# Nanobody design against an Hpt domain-containing protein

The target is an Hpt domain-containing protein from unclassified Betaproteobacteria, possibly one domain of a longer chain.

Target sequence: MKSFATVVASEMTRMPPARPHTYNDFDLAAVRDVIGERPDVLLELVMLANKVGGEQMAEVNASAAARDLARLRFAAHNLRNTLTFLHATKAMAVAERVESLATHHEYVIPSELLMQLNVAFEDVLADLSYFFQFES

Starting nanobody, numbered sequentially along the chain: QVQLVESGGGLVQAGGSLRLSCAASGYTSSIYSIGWYRQAPGKERELVAGIEIGNGRTYYADSVKGRFTISRDNAKNTVYLQMNSLKPEDTAVYYCAAKVATPSLERYWGQGTQVTVSS

Predicted complex (target, then binder):
Amino acid sequence: MKSFATVVASEMTRMPPARPHTYNDFDLAAVRDVIGERPDVLLELVMLANKVGGEQMAEVNASAAARDLARLRFAAHNLRNTLTFLHATKAMAVAERVESLATHHEYVIPSELLMQLNVAFEDVLADLSYFFQFES
Amino acid sequence: QVQLVESGGGLVQAGGSLRLSCAASGYTSSIYSIGWYRQAPGKERELVAGIEIGNGRTYYADSVKGRFTISRDNAKNTVYLQMNSLKPEDTAVYYCAAKVATPSLERYWGQGTQVTVSS
Repeated sequence: MKSFATVVASEMTRMPPARPHTYNDFDLAAVRDVIGERPDVLLELVMLANKVGGEQMAEVNASAAARDLARLRFAAHNLRNTLTFLHATKAMAVAERVESLATHHEYVIPSELLMQLNVAFEDVLADLSYFFQFES
Repeated sequence: QVQLVESGGGLVQAGGSLRLSCAASGYTSSIYSIGWYRQAPGKERELVAGIEIGNGRTYYADSVKGRFTISRDNAKNTVYLQMNSLKPEDTAVYYCAAKVATPSLERYWGQGTQVTVSS
């Protein structure tokens, strides 16, 4: 069985300030406003992002594969709303672009843009999970 | 209800390697994640690497990316930290800690293992 996906070795590790993780798409102040000082609410937020966001991302992928632009518009819209609630502004912008193209174009959404959205969404999940698992 | 025991620390020359182990016992099915943290004298404790138990997702501090690898042996309830290309700056007490599904969602810590990297 293969080990973890091959990690591209960093040639040189910088000596940053004592910060264990650099967030890609995470707004600490906004998250704290949503959860207060309640770790159970934070867990619920993480579960929402994984379950609801995950289902929405899967629906985006499925509707794009089916070339169903009306379905894709609806899926991208729902995902954008979830990302807005999470204050994930980078991923929200990508979802907005997918929604716009599905609304205003009759052509297939570029595969590169869909890949960008999937990566951005995974970064949101990773940042929320990291905060819950290791910094909260 | 969860116990963690670190092992594998020691003295090693710069450029060398060590493998740390974190053996978990007790109610291990309640563990969400295990992280390796380190604390050098006079410094704050910092996360070095982490792994989520359910999905295998891993995280690394920028200072160790490409040199350290966290991994898990499901059969033994053990998490490893492979530390390669060690530098004197990696000298610290290394702790493993688990985030656990309890009402307080607390983090449980091991006792620590010393890693000393000589130049």

All structures and outcomes here are computed predictions, not experimental measurements.

## The loops around the target's C-terminal end

The first candidate, R107W in the nanobody's CDR3, ranks lower than the starting design. R107 hydrogen-bonds to the backbone of target Q133 and S136 and packs against target F134, whereas the variant has no reliable docked structure. Tryptophan likely cannot reproduce arginine's flexible reach to exposed backbone oxygens.

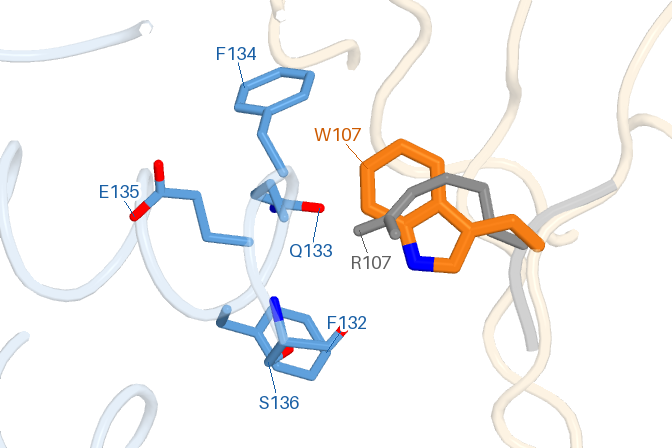
R107W is overlaid on the earlier pose near target F132 through S136, with the old side chain gray, the new one orange and target residues blue. The close-ups each come from a single predicted structure, whose polar contacts are dashed; the text counts only contacts that most of the models share.

G50D, in CDR2, also underperforms in silico. G50 only grazes target F134, and with aspartate the model finds no convincing placement for the nanobody. A charged side chain may be hard to accommodate so near that ring.

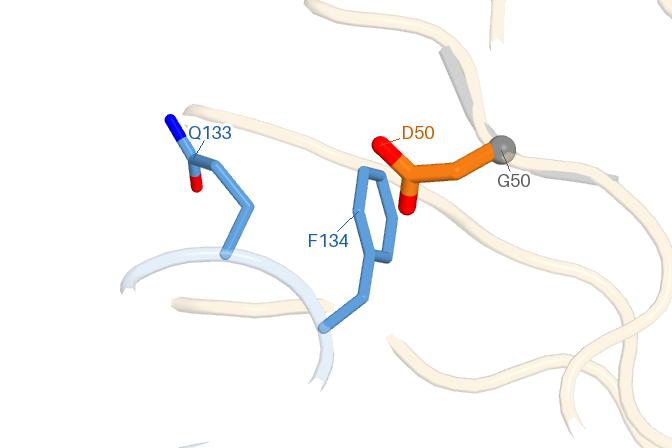
G50D is overlaid on the earlier pose beside target Q133 and F134.

With Y32M in CDR1, the nanobody is predicted to bind much more tightly, and this candidate becomes the current lead. Both tyrosine and methionine rest against target F132, but the pose shifts. Binder R57 loses its salt bridge to target E122, and binder Y59 its hydrogen bond to the backbone of target A126. These contacts do not explain the gain, though flexible methionine may let the surfaces settle together more comfortably.

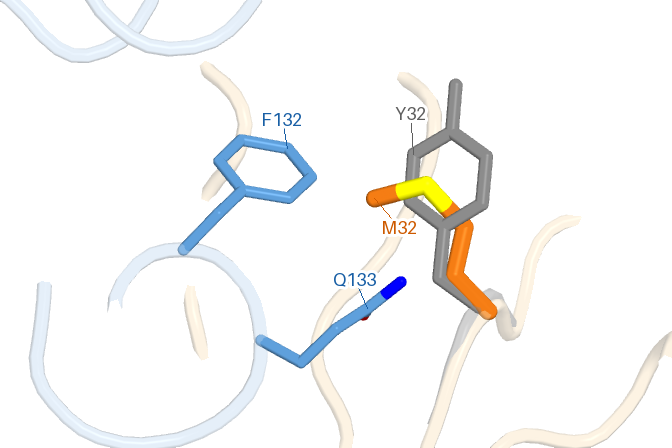
Y32M is shown by target F132 and Q133, with the old binder laid onto the new pose.

K99D, in CDR3, sends computed binding sharply down. K99 lies against target F132 and hydrogen-bonds to target S136, while the aspartate variant yields no dependable pose. Shortening the side chain and reversing its charge probably removes both the packing surface and the hydrogen-bond donor.

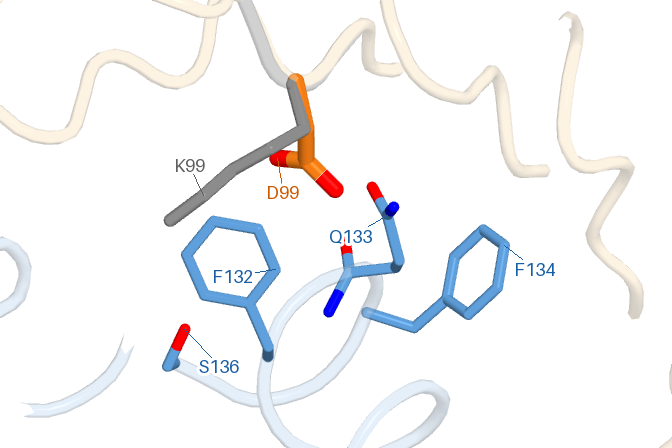
K99D is overlaid on the earlier pose near target F132, Q133, F134 and S136.

The pair G35E/E52D ranks far below the current lead. G35, in CDR1, just brushes target F134, and E52, in CDR2, hydrogen-bonds to target S129 while packing against Q133 and F134. The variant cannot be docked with confidence. Crowding at position 35 or lost reach at 52 could be responsible, but the two are not separated.

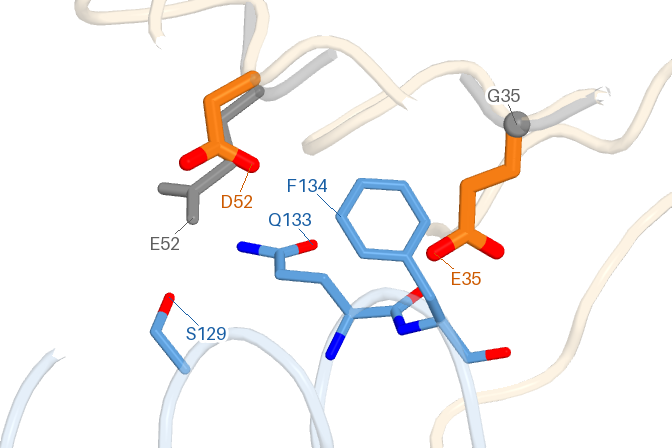
G35E/E52D is overlaid on the earlier pose by target S129, Q133 and F134.

## CDR3 and the patch around target P39, L43 and F132

A101D/L105F outperforms the current lead in silico and takes its place. Position 101 has no stable target contact with either side chain. F105 keeps leucine's packing against target P39, L43 and F132 and extends it to D40. Elsewhere, binder R57 takes over from E52 in hydrogen-bonding to target S129, binder Y59 packs against target A126, and binder K99 gains a bond to the target F132 backbone. A broader ring covering a mostly nonpolar patch is a plausible explanation, although neither substitution is tested alone.

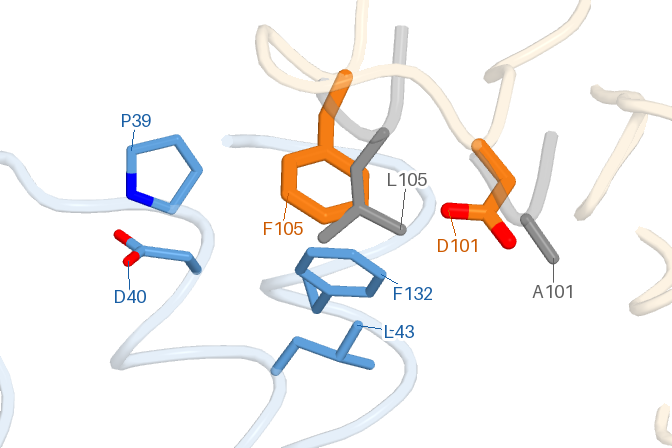
A101D/L105F is shown with target P39, D40, L43 and F132.

K99R/E106T leaves computed binding essentially unchanged, so it is not carried forward. R99 preserves lysine's hydrogen bonds to the backbone of target F132 and S136 and its packing against Q133, but gives up the F132 packing and the bond to the S136 side chain. Binder R57 also lets go of target S129. Neither glutamate nor threonine at 106 engages the target consistently. The result suggests that either long, positive donor can serve at 99.

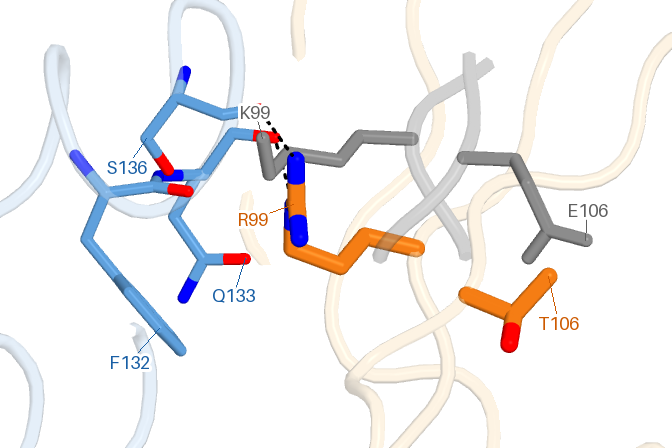
K99R/E106T is shown with target F132, Q133 and S136.

F105R is predicted to bind far more weakly. Where phenylalanine covers target P39, D40, L43 and F132, arginine holds no lasting contact, even with acidic D40 in the patch. The pose shifts, and hydrogen bonds are lost between binder R45 and target A18, binder R57 and target S129, and binder K99 and target F132. Binder E52 regains S129. This single substitution supports the inference that position 105 needs a hydrophobic side chain.

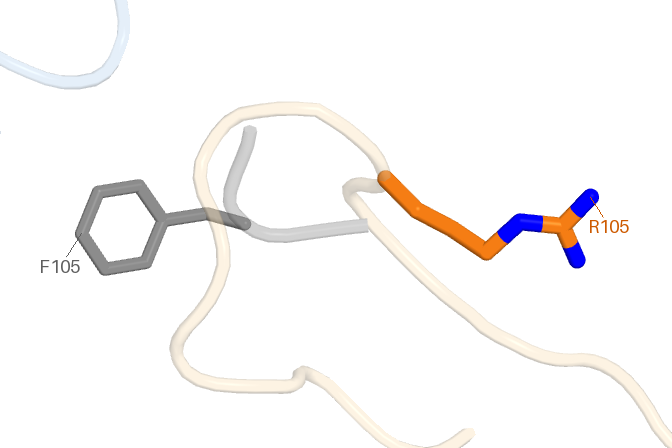
F105R is shown with the old binder laid onto the new pose and no target residue near enough to draw.

Computed binding drops steeply with G35L/S104Y. G35 is at the margin of target F134 and S104, in CDR3, at the margin of target P39. Enlarging both leaves no trustworthy model of the complex. Both candidates that replace G35 fare badly, which hints at little room there, but each carries a second substitution.

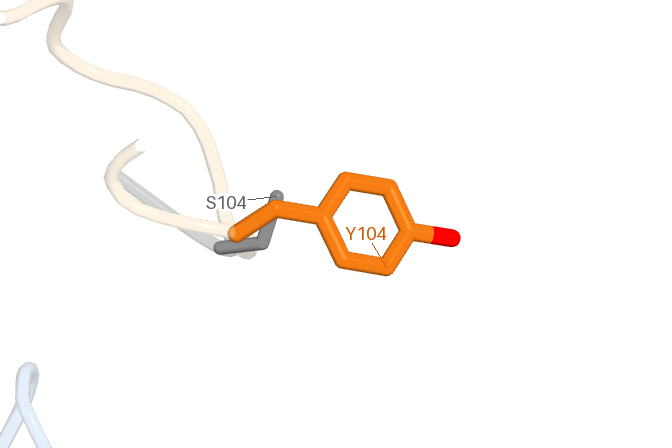
S104Y is overlaid on the earlier pose, with no target residue close enough to appear.

## CDR1 and CDR2 along the target helix from E122 to F134

M32S ranks lower than the current lead. Serine trades methionine's packing against target F132 for a hydrogen bond to target Q133, and binder Y59 picks up a bond to the target A126 backbone. The new polar contacts apparently do not make up for uncovering the F132 ring.

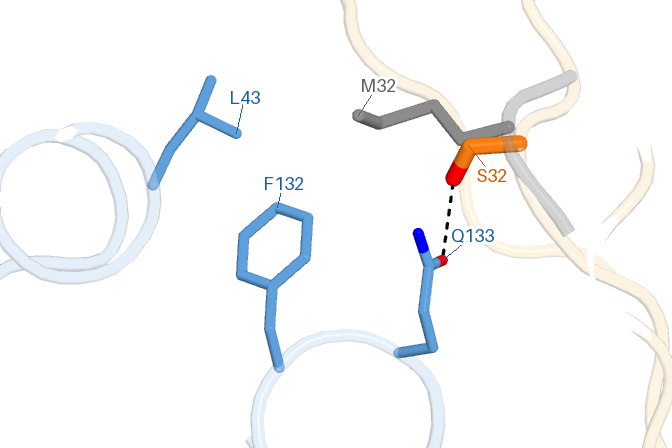
M32S is shown with target L43, F132 and Q133.

M32L/E52K is likewise predicted to bind more weakly. L32 still meets target F132, and K52 keeps the packing against target Q133 while adding a hydrogen bond to S129. Binder S33 gains a bond to the Q133 backbone. However, binder R57 loses S129, binder Y59 comes away from target A126, and the backbone link between binder R45 and target A18 disappears. Leucine's branched shape or a lysine placed near binder R57 might be the cause.

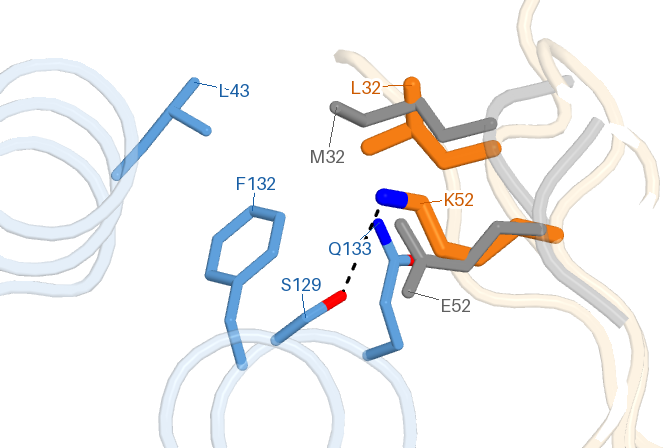
M32L/E52K is shown with target L43, S129, F132 and Q133.

S33A/Y59W ranks about level with the current lead, which stays in place. In CDR1, A33 retains the packing against target Q133 and F134 without serine's hydrogen bond to Q133. In CDR2, W59 keeps tyrosine's contacts with target A126, Y130 and F134 and adds S129. The pose shifts, and binder E52 now bonds to Q133, while binder K99 stops packing against it and binder R45 loses target A18. Both substitutions may be tolerated, or their effects may cancel.

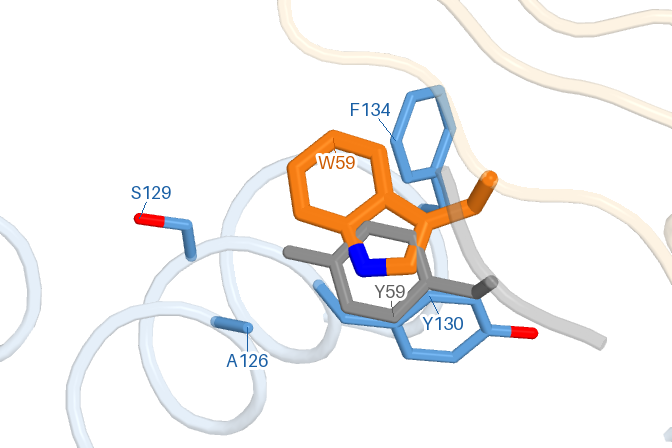
Y59W is shown with target A126, S129, Y130 and F134.

I51W/E52V, both in CDR2, raises computed binding and becomes the current lead. Position 51 only skims target F134 before and after. V52 packs against target Q133 and F134, where glutamate reached only Q133 in the previous lead. Binder Y59 gains hydrogen bonds to target S129 and the backbone of A126 and Y130, while the R45 link to target A18 and the R57 bond to S129 are lost. A compact nonpolar residue may suit F134 better than the charged ones tried at 52, but W51 could also contribute by reshaping the loop.

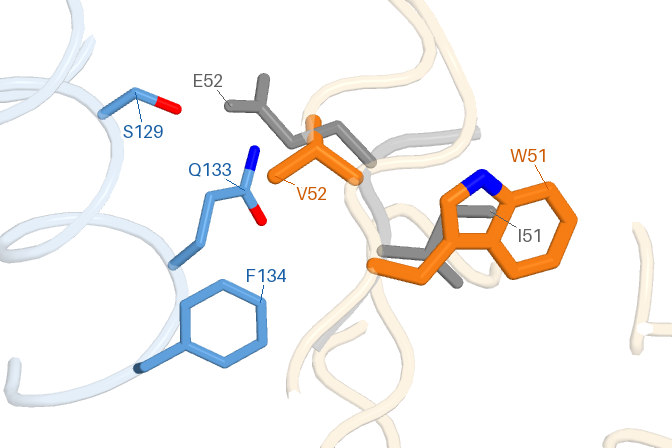
I51W/E52V is shown with target S129, Q133 and F134.

With R57Y, in CDR2, computed binding goes down. In the current lead, R57 again forms a salt bridge with target E122 and lies across L125 and A126. Tyrosine keeps A126 but loses L125 and offers E122 only a neutral hydrogen bond. The pose shifts, and binder Y59 loses its bond to target S129. Arginine's charge and reach both seem useful here.

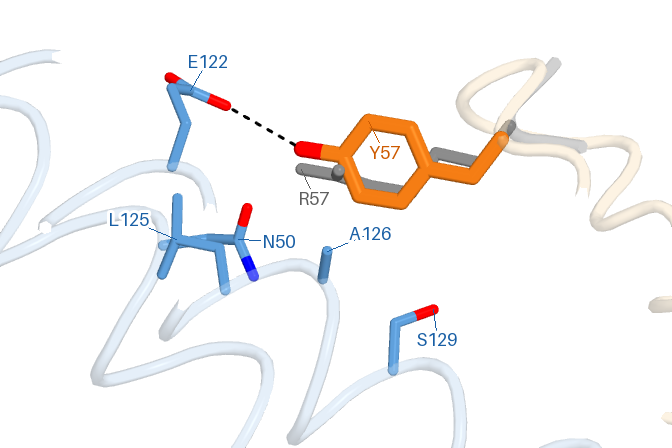
R57Y is shown with target N50, E122, L125, A126 and S129.

S33F/K99L underperforms by a wide margin in silico. S33 hydrogen-bonds to target Q133 and packs against it and F134, while K99 bonds to the backbone of target F132 and S136 and packs against F132 and Q133. The variant has no credible bound pose. Leucine cannot donate those side-chain bonds, and phenylalanine may overfill position 33, so either could account for the decline.

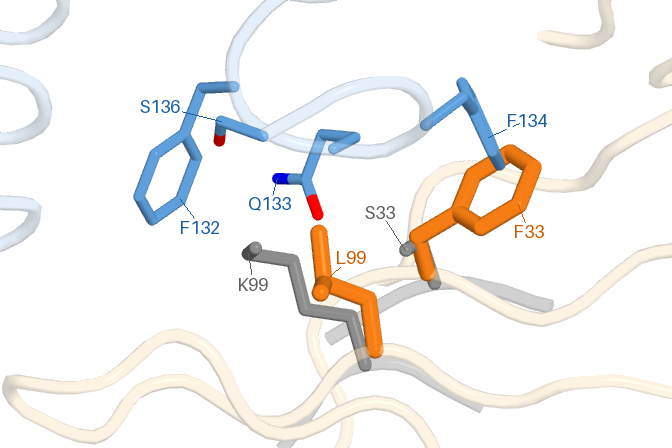
S33F/K99L is overlaid on the earlier pose near target F132, Q133, F134 and S136.

## What the predictions favor on this target

The best design overall carries Y32M/I51W/E52V/A101D/L105F. It is predicted to bind much more tightly than the starting nanobody, and its modelled interface is moderately confident.

Final sequence: QVQLVESGGGLVQAGGSLRLSCAASGYTSSIMSIGWYRQAPGKERELVAGWVIGNGRTYYADSVKGRFTISRDNAKNTVYLQMNSLKPEDTAVYYCAAKVDTPSFERYWGQGTQVTVSS

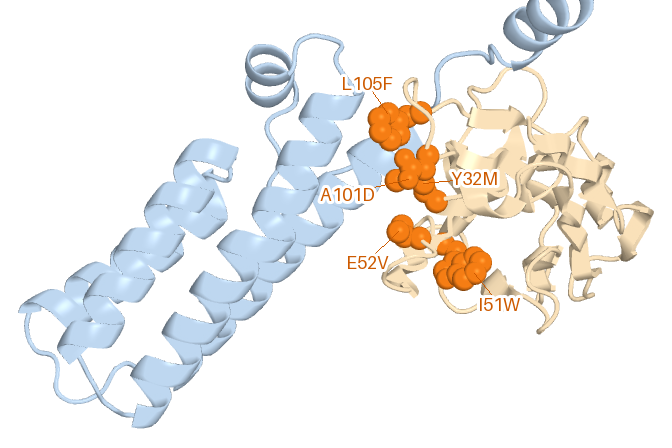
The whole final complex is shown with the target pale blue, the binder pale orange and the side chains that differ from the start as orange spheres.

The predictions favor nonpolar cover for target F132 and F134. On the binder, that means a hydrophobic residue at 105, with phenylalanine in the best design, and methionine in preference to tyrosine or serine at 32. Valine at 52 is favored together with W51, while an aromatic at 59 lies along target A126, Y130 and F134.

Around that core, the models prefer long, positive side chains: lysine or arginine at binder position 99 and arginine at 107 for the target's C-terminal backbone, and arginine at 57 for target E122. The binder framework also takes part, though its contacting residues are never varied. Y37 bonds to the target F134 backbone, L47 packs against target Y130 and F134, and R45 and E46 hold target R19.

The predictions argue against aspartate at binder positions 50 and 99, arginine at 105, tyrosine at 57 and tryptophan at 107. With less certainty, because the evidence comes from paired substitutions, they also favor keeping binder positions 33, 35 and 104 small.